Interviewer: The target is a DivIVA domain-containing protein from a Candidatus Moranbacteria bacterium, with this sequence: MMTYDIDPNRSFEQNIFFEVKRRAHEQGVTDLNEYLDLVTEVIAEKLDDGVLTKHDDLTQLRSDLEHRFSELGDVTDEY

The starting nanobody is: QVQLQESGGGLVQAGGSLRLSCTASGRTIGILSMGWFRQAPGKEREFVATVGWYSGSTDYADSVKGRFTISRDNAKNTVYLQMNSLKPEDTAVYYCAAGVLNLDSPDNFDVYWGQGTQVTVSS

This is the structural model for those sequences.
Amino acid sequence: MMTYDIDPNRSFEQNIFFEVKRRAHEQGVTDLNEYLDLVTEVIAEKLDDGVLTKHDDLTQLRSDLEHRFSELGDVTDEY
Amino acid sequence: QVQLQESGGGLVQAGGSLRLSCTASGRTIGILSMGWFRQAPGKEREFVATVGWYSGSTDYADSVKGRFTISRDNAKNTVYLQMNSLKPEDTAVYYCAAGVLNLDSPDNFDVYWGQGTQVTVSS
């Protein structure tokens, strides 16, 4: 099995996006501002529990997650 | 954009107890931690206690360990400081503080402060 070094921001991005998508589904979130609030909450949780740190590029992470807002309605990703 | 409102300060005899409260309002999305600092006359502001908003992890200044307890009620956006076995050297203005994630700011982190509440411990 081949293992690649994972960009830390990309690894956190995937975990955070999955959690945000799950919460958005549970809460019926379809608005960008509400989505970005969920992003902020999840990042804050990850900072508080030490998964993310202040040394991570949080600005880039937030930007990448914002660009994925359109994926919230894609039910084909669930399996 | 976060407002902090403190209550519970006052005058108390040495050996007594007080409980401080601080409620956050406004845009409370992104609160990472809340805590208490204090400033005695003629001294620098010093750390007292903090609690992680999601983890519940606590930390205390050595001078208050065993006497003060910080707790939070996430549903009320409120943090409490139970102060027992008070000493005259605990006399200070106590400030509530909140550390907040702000992904729109250059530093990504903001700190908000309350107006302070006076605690006076008489001998």

Designer: Every structure and binding effect here is a computational prediction, with no laboratory measurement behind it.

Interviewer: Numbering each chain sequentially, the first step gives the binder R27N and G30A in CDR1, with Y54F and S55K in CDR2. What happens?

Designer: Computed binding goes down sharply. In the starting design, R27 forms a salt bridge with target D37, while Y54 and S55 hydrogen-bond to target D48. The variant has no reliable pose, so its contacts are unknown and no single substitution can be blamed. The starting design remains the template for the next step.

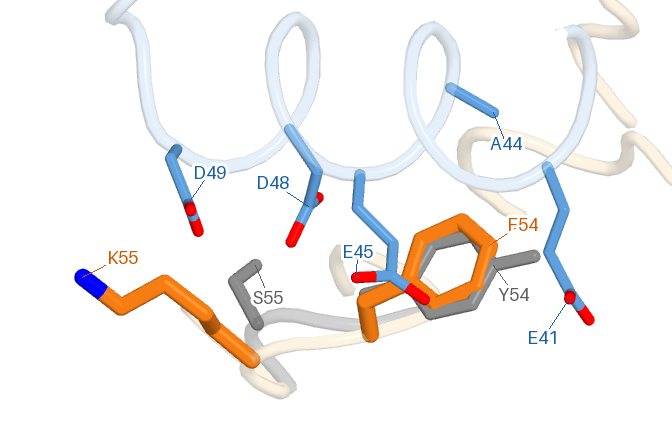
Binder Y54F and S55K near target E45 and D48, with old side chains gray, new ones orange and target residues blue. These views use one predicted model apiece and draw its polar contacts as dashes; the description keeps to bonds found in a majority of the models.

Interviewer: What about G30Y, L32V, W53K and N108L, spread over all three binder loops?

Designer: That variant ranks far lower and is dropped. Originally, L32 rests against target A44 and L47, W53 makes a backbone hydrogen bond to target D48, and N108 hydrogen-bonds to target T59. The new placement is too uncertain to show which contacts survive.

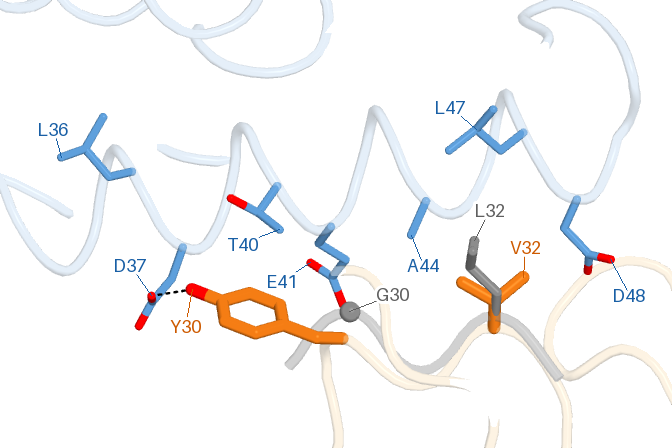
Binder L32V and G30Y near target T40, A44 and L47.

Interviewer: And L103Y with F109E, both in CDR3?

Designer: The pair is predicted to stabilize the complex and enters the template. L103 lies against target T40 and R62, whereas tyrosine reaches I43, L58 and R62, hydrogen-bonds to T40 and makes a backbone hydrogen bond with T59. Binder E109 trades hydrophobic contact with target L47 and L58 for a salt bridge to K54. Elsewhere, binder D104 loses its salt bridge to target R62, and N108 its bond to T59. Either substitution could account for the gain.

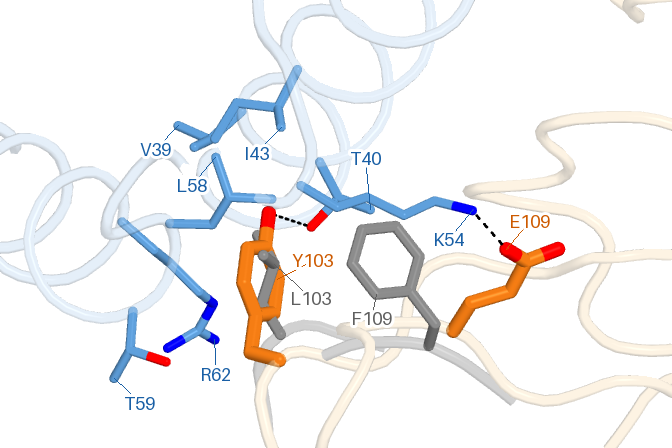
Binder L103Y and F109E near target T40, K54, L58 and R62.

Interviewer: Next come L32I, S55T, G99D and the reversal E109F. How do they fare?

Designer: This design ranks higher and becomes the template. Binder I32 keeps target A44 and L47 and adds D48. T55 preserves serine's hydrogen bonds to target D48 and, being a methyl group larger, also touches D49. In CDR3, D99 forms a salt bridge with target K54 where glycine has no lasting contact, and F109 recovers target L47 and L58. Binder N108 regains its hydrogen bond as Y103 loses its own. Pairing with the lysine while also covering the leucines plausibly helps, though the effects cannot be separated.

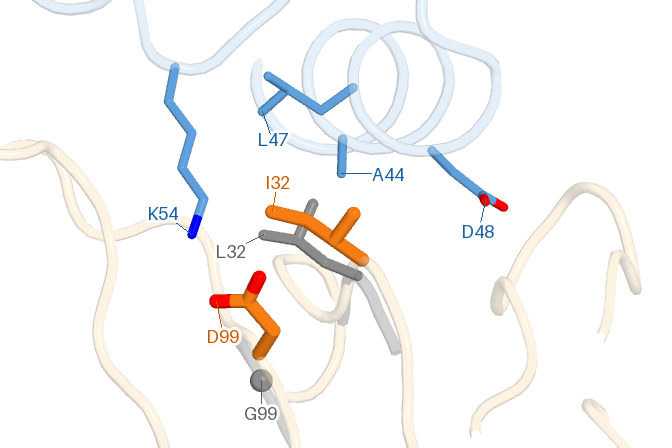
Binder L32I and G99D near target A44, L47, D48 and K54.

Interviewer: What does I29F do in CDR1?

Designer: It makes the nanobody less likely to bind, by the model. Isoleucine touches target D37 and E41, and phenylalanine keeps both and adds T40. The contacts do not explain the decline, but more contact is evidently no guarantee of improvement. I29 stays.

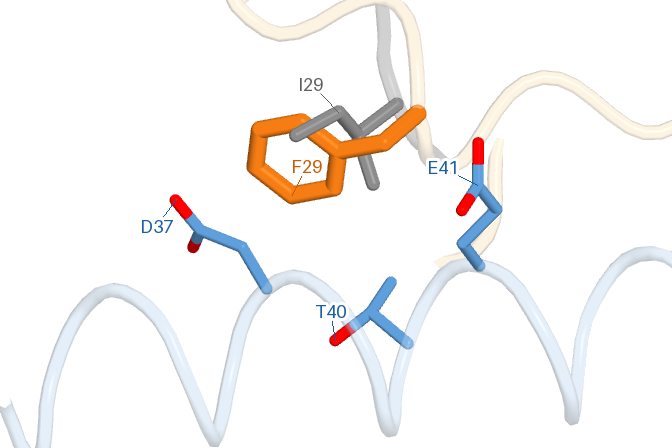
Binder I29F beside target D37, T40 and E41.

Interviewer: And I32M, in the same loop?

Designer: It is predicted to destabilize the complex greatly, so I32 is kept. Methionine still meets target A44 and L47 but loses D48, and binder N108 loses contact with target L58. A long, flexible side chain may fit this helix surface less well than a compact, branched one.

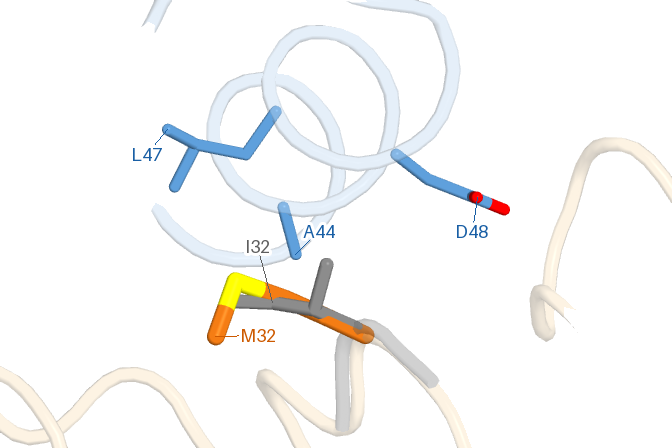
Binder I32M beside target A44, L47 and D48.

Interviewer: How does Y103H compare, in CDR3?

Designer: Computed binding is about unchanged. The smaller ring keeps target R62 and gives up L58, while binder L101 picks up target T40. Tyrosine's extra reach seems dispensable here, although the template retains it.

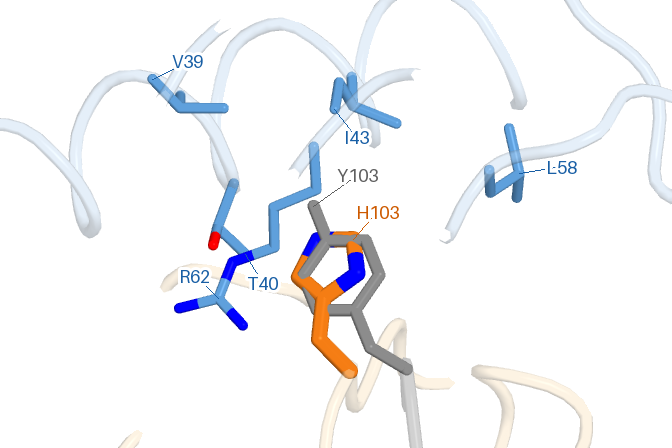
Binder Y103H near target T40, L58 and R62.

Interviewer: What follows from R27V in CDR1 together with N108H in CDR3?

Designer: Computed binding goes down, and neither is kept. The short, neutral valine loses arginine's salt bridge to target D37 and finds no lasting replacement. Histidine, like asparagine, touches target L58 and hydrogen-bonds to T59. That points toward position 27, without isolating it.

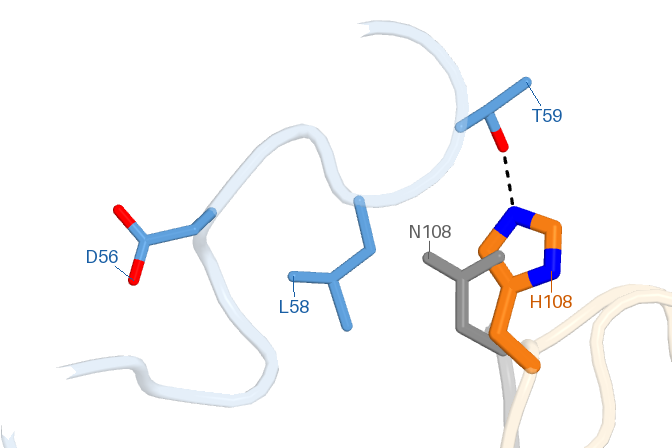
Binder N108H near target D56, L58 and T59.

Interviewer: Suppose the binder takes R27Y and Y54T instead?

Designer: It ranks about level, leaving the template as it is. Y27 lies against target D37 and hydrogen-bonds to it, perhaps standing in for the salt bridge. T54 loses target E41 and A44 but keeps E45 and D48, including the backbone hydrogen bond. In this combination, neither the charge at 27 nor the ring at 54 looks essential.

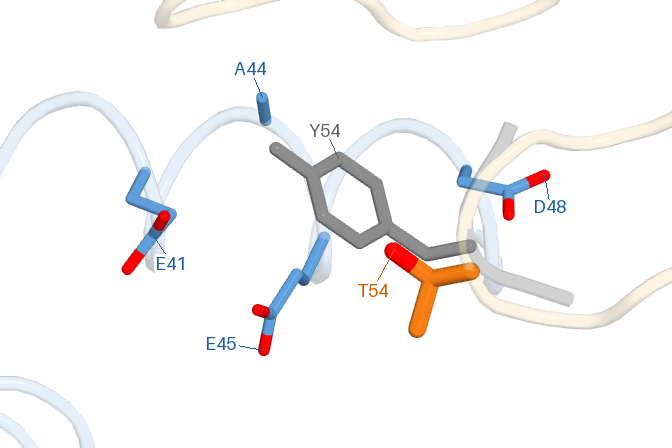
Binder Y54T beside target E41, A44, E45 and D48.

Interviewer: What about adding a hydroxyl in CDR3, with F109Y?

Designer: The design is about as likely to bind, by the model, and F109 stays. Phenylalanine sits against target L47, K54 and L58, while tyrosine holds no consistent contact. Binder N108 also loses its bond to target T59, but binder Y103 gains hydrogen bonds to T40 and T59, which may compensate.

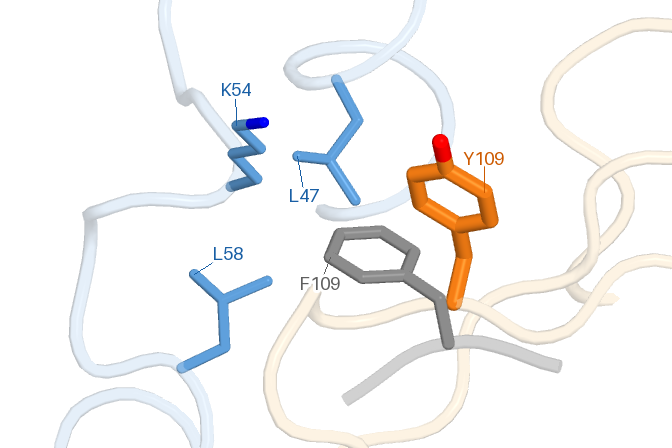
Binder F109Y near target L47, K54 and L58.

Interviewer: Back in CDR1, what does I32V do?

Designer: Predicted stability hardly moves, so the template keeps isoleucine. Valine reaches the same target residues, A44, L47 and D48, and binder Y103 gains a hydrogen bond to target T40. Valine and isoleucine both branch next to the backbone, which may be why this substitution is tolerated better than methionine.

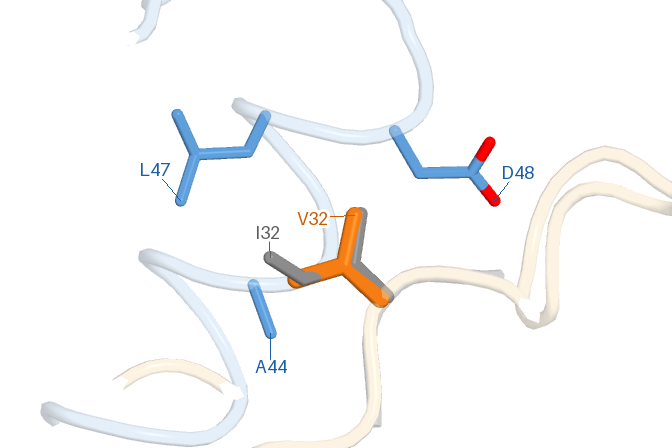
Binder I32V beside target A44, L47 and D48.

Interviewer: And I29G with I31L, also in CDR1?

Designer: Together they are predicted to destabilize the complex and are discarded. Glycine removes the side chain resting on target D37 and E41, leaving only glancing contact with that helix. Binder residue 31 just grazes target A44 either way, and N108 loses target L58. The missing side chain at 29 is a plausible cause, but it is not tested alone.

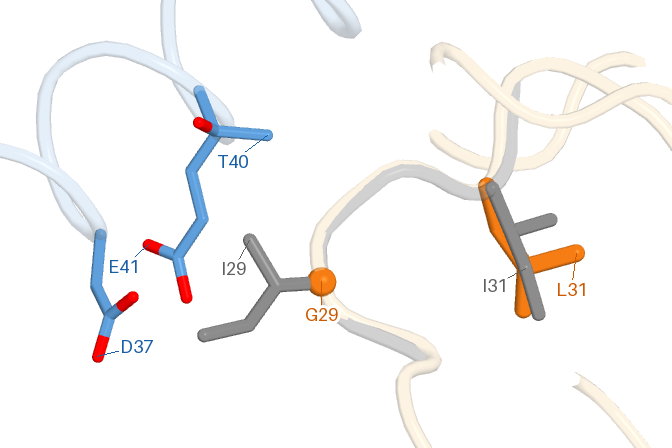
Binder I29G and I31L near target D37, T40 and E41.

Interviewer: In CDR2, how do Y54R and T55S turn out?

Designer: The pair ranks lower, and the template is unchanged. Arginine forms salt bridges with target E41 and E45, but loses tyrosine's close fit against E41, A44 and D48. Serine keeps the hydrogen bonds to target D48 without threonine's packing on D48 and D49. Complementary charge apparently fails to repay those losses, perhaps because exposed salt bridges compete with water.

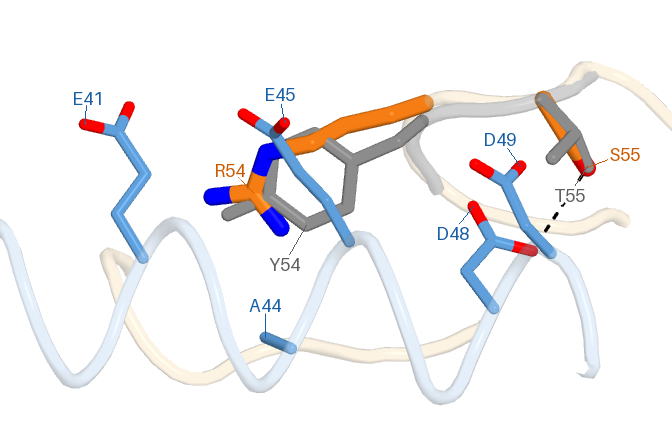
Binder Y54R and T55S near target E41, E45, D48 and D49.

Interviewer: The next step combines I31M, Y54T, T55A and D99P. What is the result?

Designer: By the model, it is far less likely to bind, and none of it carries forward. There is no trustworthy pose to inspect. Chemically, alanine lacks the hydroxyl that T55 offers target D48, and proline cannot replace the salt bridge from D99 to target K54. Either loss could matter, as could proline's constraint on the loop.

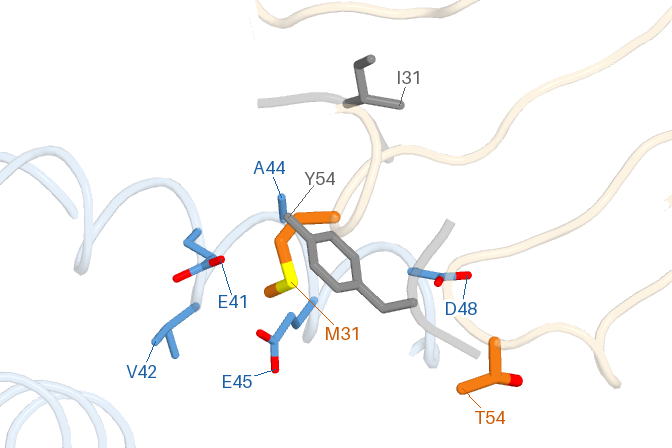
Binder Y54T and I31M, laid onto the template's pose, near target E41, A44, E45 and D48.

Interviewer: What does Y54R do by itself?

Designer: Computed binding goes down, so Y54 stays. Arginine keeps contact with target E45 and the backbone hydrogen bond to D48, but loses tyrosine's other packing and this time forms no salt bridges. An acidic neighborhood is not enough to make a positive side chain useful.

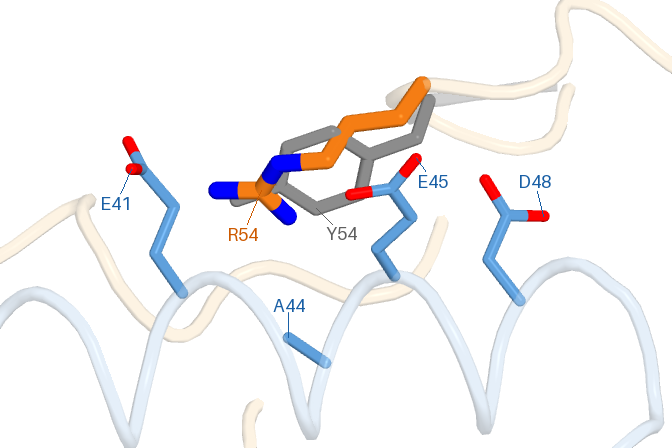
Binder Y54R beside target E41, A44, E45 and D48.

Interviewer: And N108L alone, in CDR3?

Designer: Computed binding goes up, and leucine joins the template. Asparagine touches target L58 and hydrogen-bonds to T59, while leucine only brushes them. However, binder L101 now meets target T40, and binder Y103 hydrogen-bonds to the backbone of target L58. The benefit may be indirect, through how the loop settles. This substitution also appears in the second step, so a poorly ranked combination can contain a change that helps in another setting.

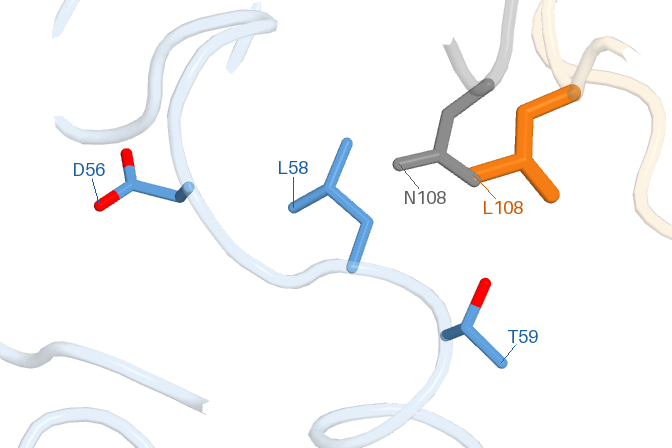
Binder N108L near target D56, L58 and T59.

Interviewer: What happens with F109E on this template?

Designer: It ranks lower, and phenylalanine stays. Glutamate forms a salt bridge with target K54 but gives up L47 and L58. Binder L101 loses target T40, Y103 shifts its hydrogen bonding to target T40 and T59, and L108 settles against target L58. With binder D99 already paired to the lysine, a second acid may add too little to offset the lost hydrophobic contact. The third step, which includes this substitution, has no D99 and also brings in L103Y.

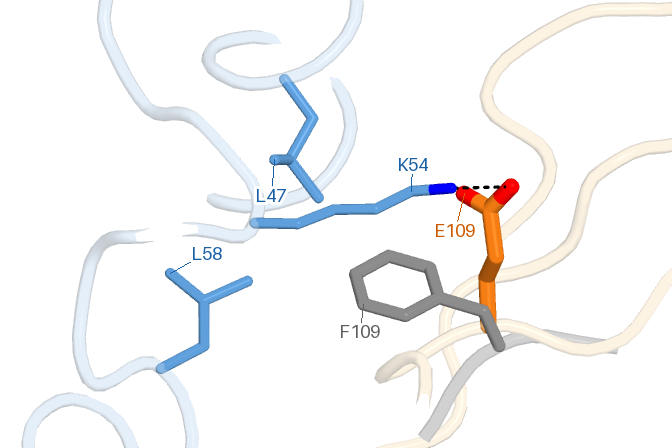
Binder F109E near target L47, K54 and L58.

Interviewer: Which design comes out best overall?

Designer: The one carrying L32I, S55T, G99D, L103Y and N108L. It ranks far higher than the start, and its interface is predicted with confidence.

Its sequence is: QVQLQESGGGLVQAGGSLRLSCTASGRTIGIISMGWFRQAPGKEREFVATVGWYTGSTDYADSVKGRFTISRDNAKNTVYLQMNSLKPEDTAVYYCAADVLNYDSPDLFDVYWGQGTQVTVSS

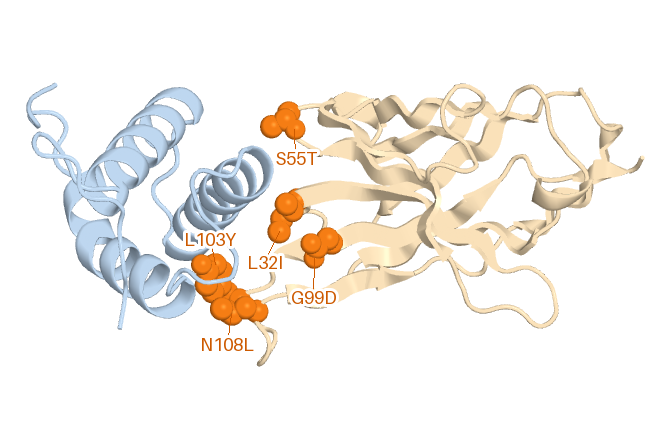
The whole final complex, with the target pale blue, the binder pale orange and side chains that differ from the start as orange spheres.

Interviewer: So what does this target want from a binder?

Designer: The predictions favor close packing on its helices, with polar partners for target D37, D48 and K54. In CDR1, that means a residue at 27 able to bond with D37, such as arginine or possibly tyrosine, along with isoleucine at 29 and isoleucine or valine at 32. In CDR2, binder residues 53 to 55 hold target D48 through backbone hydrogen bonds, supported by the hydroxyl of T55 and the broad contact of Y54.

In CDR3, they favor aspartate at 99 for target K54, with hydrophobic L101 and F109 covering target I43, L47 and L58. Tyrosine is tolerated at 109, tyrosine or histidine suits 103 against target R62, and leucine is preferred to asparagine at 108 despite little direct contact.

They argue against phenylalanine at 29, methionine at 32, arginine at 54, and glutamate at 109 once D99 is present. Less certainly, because those substitutions come in groups, they also discourage removing the side chain at 29 or the polar groups at 27, 55 and 99.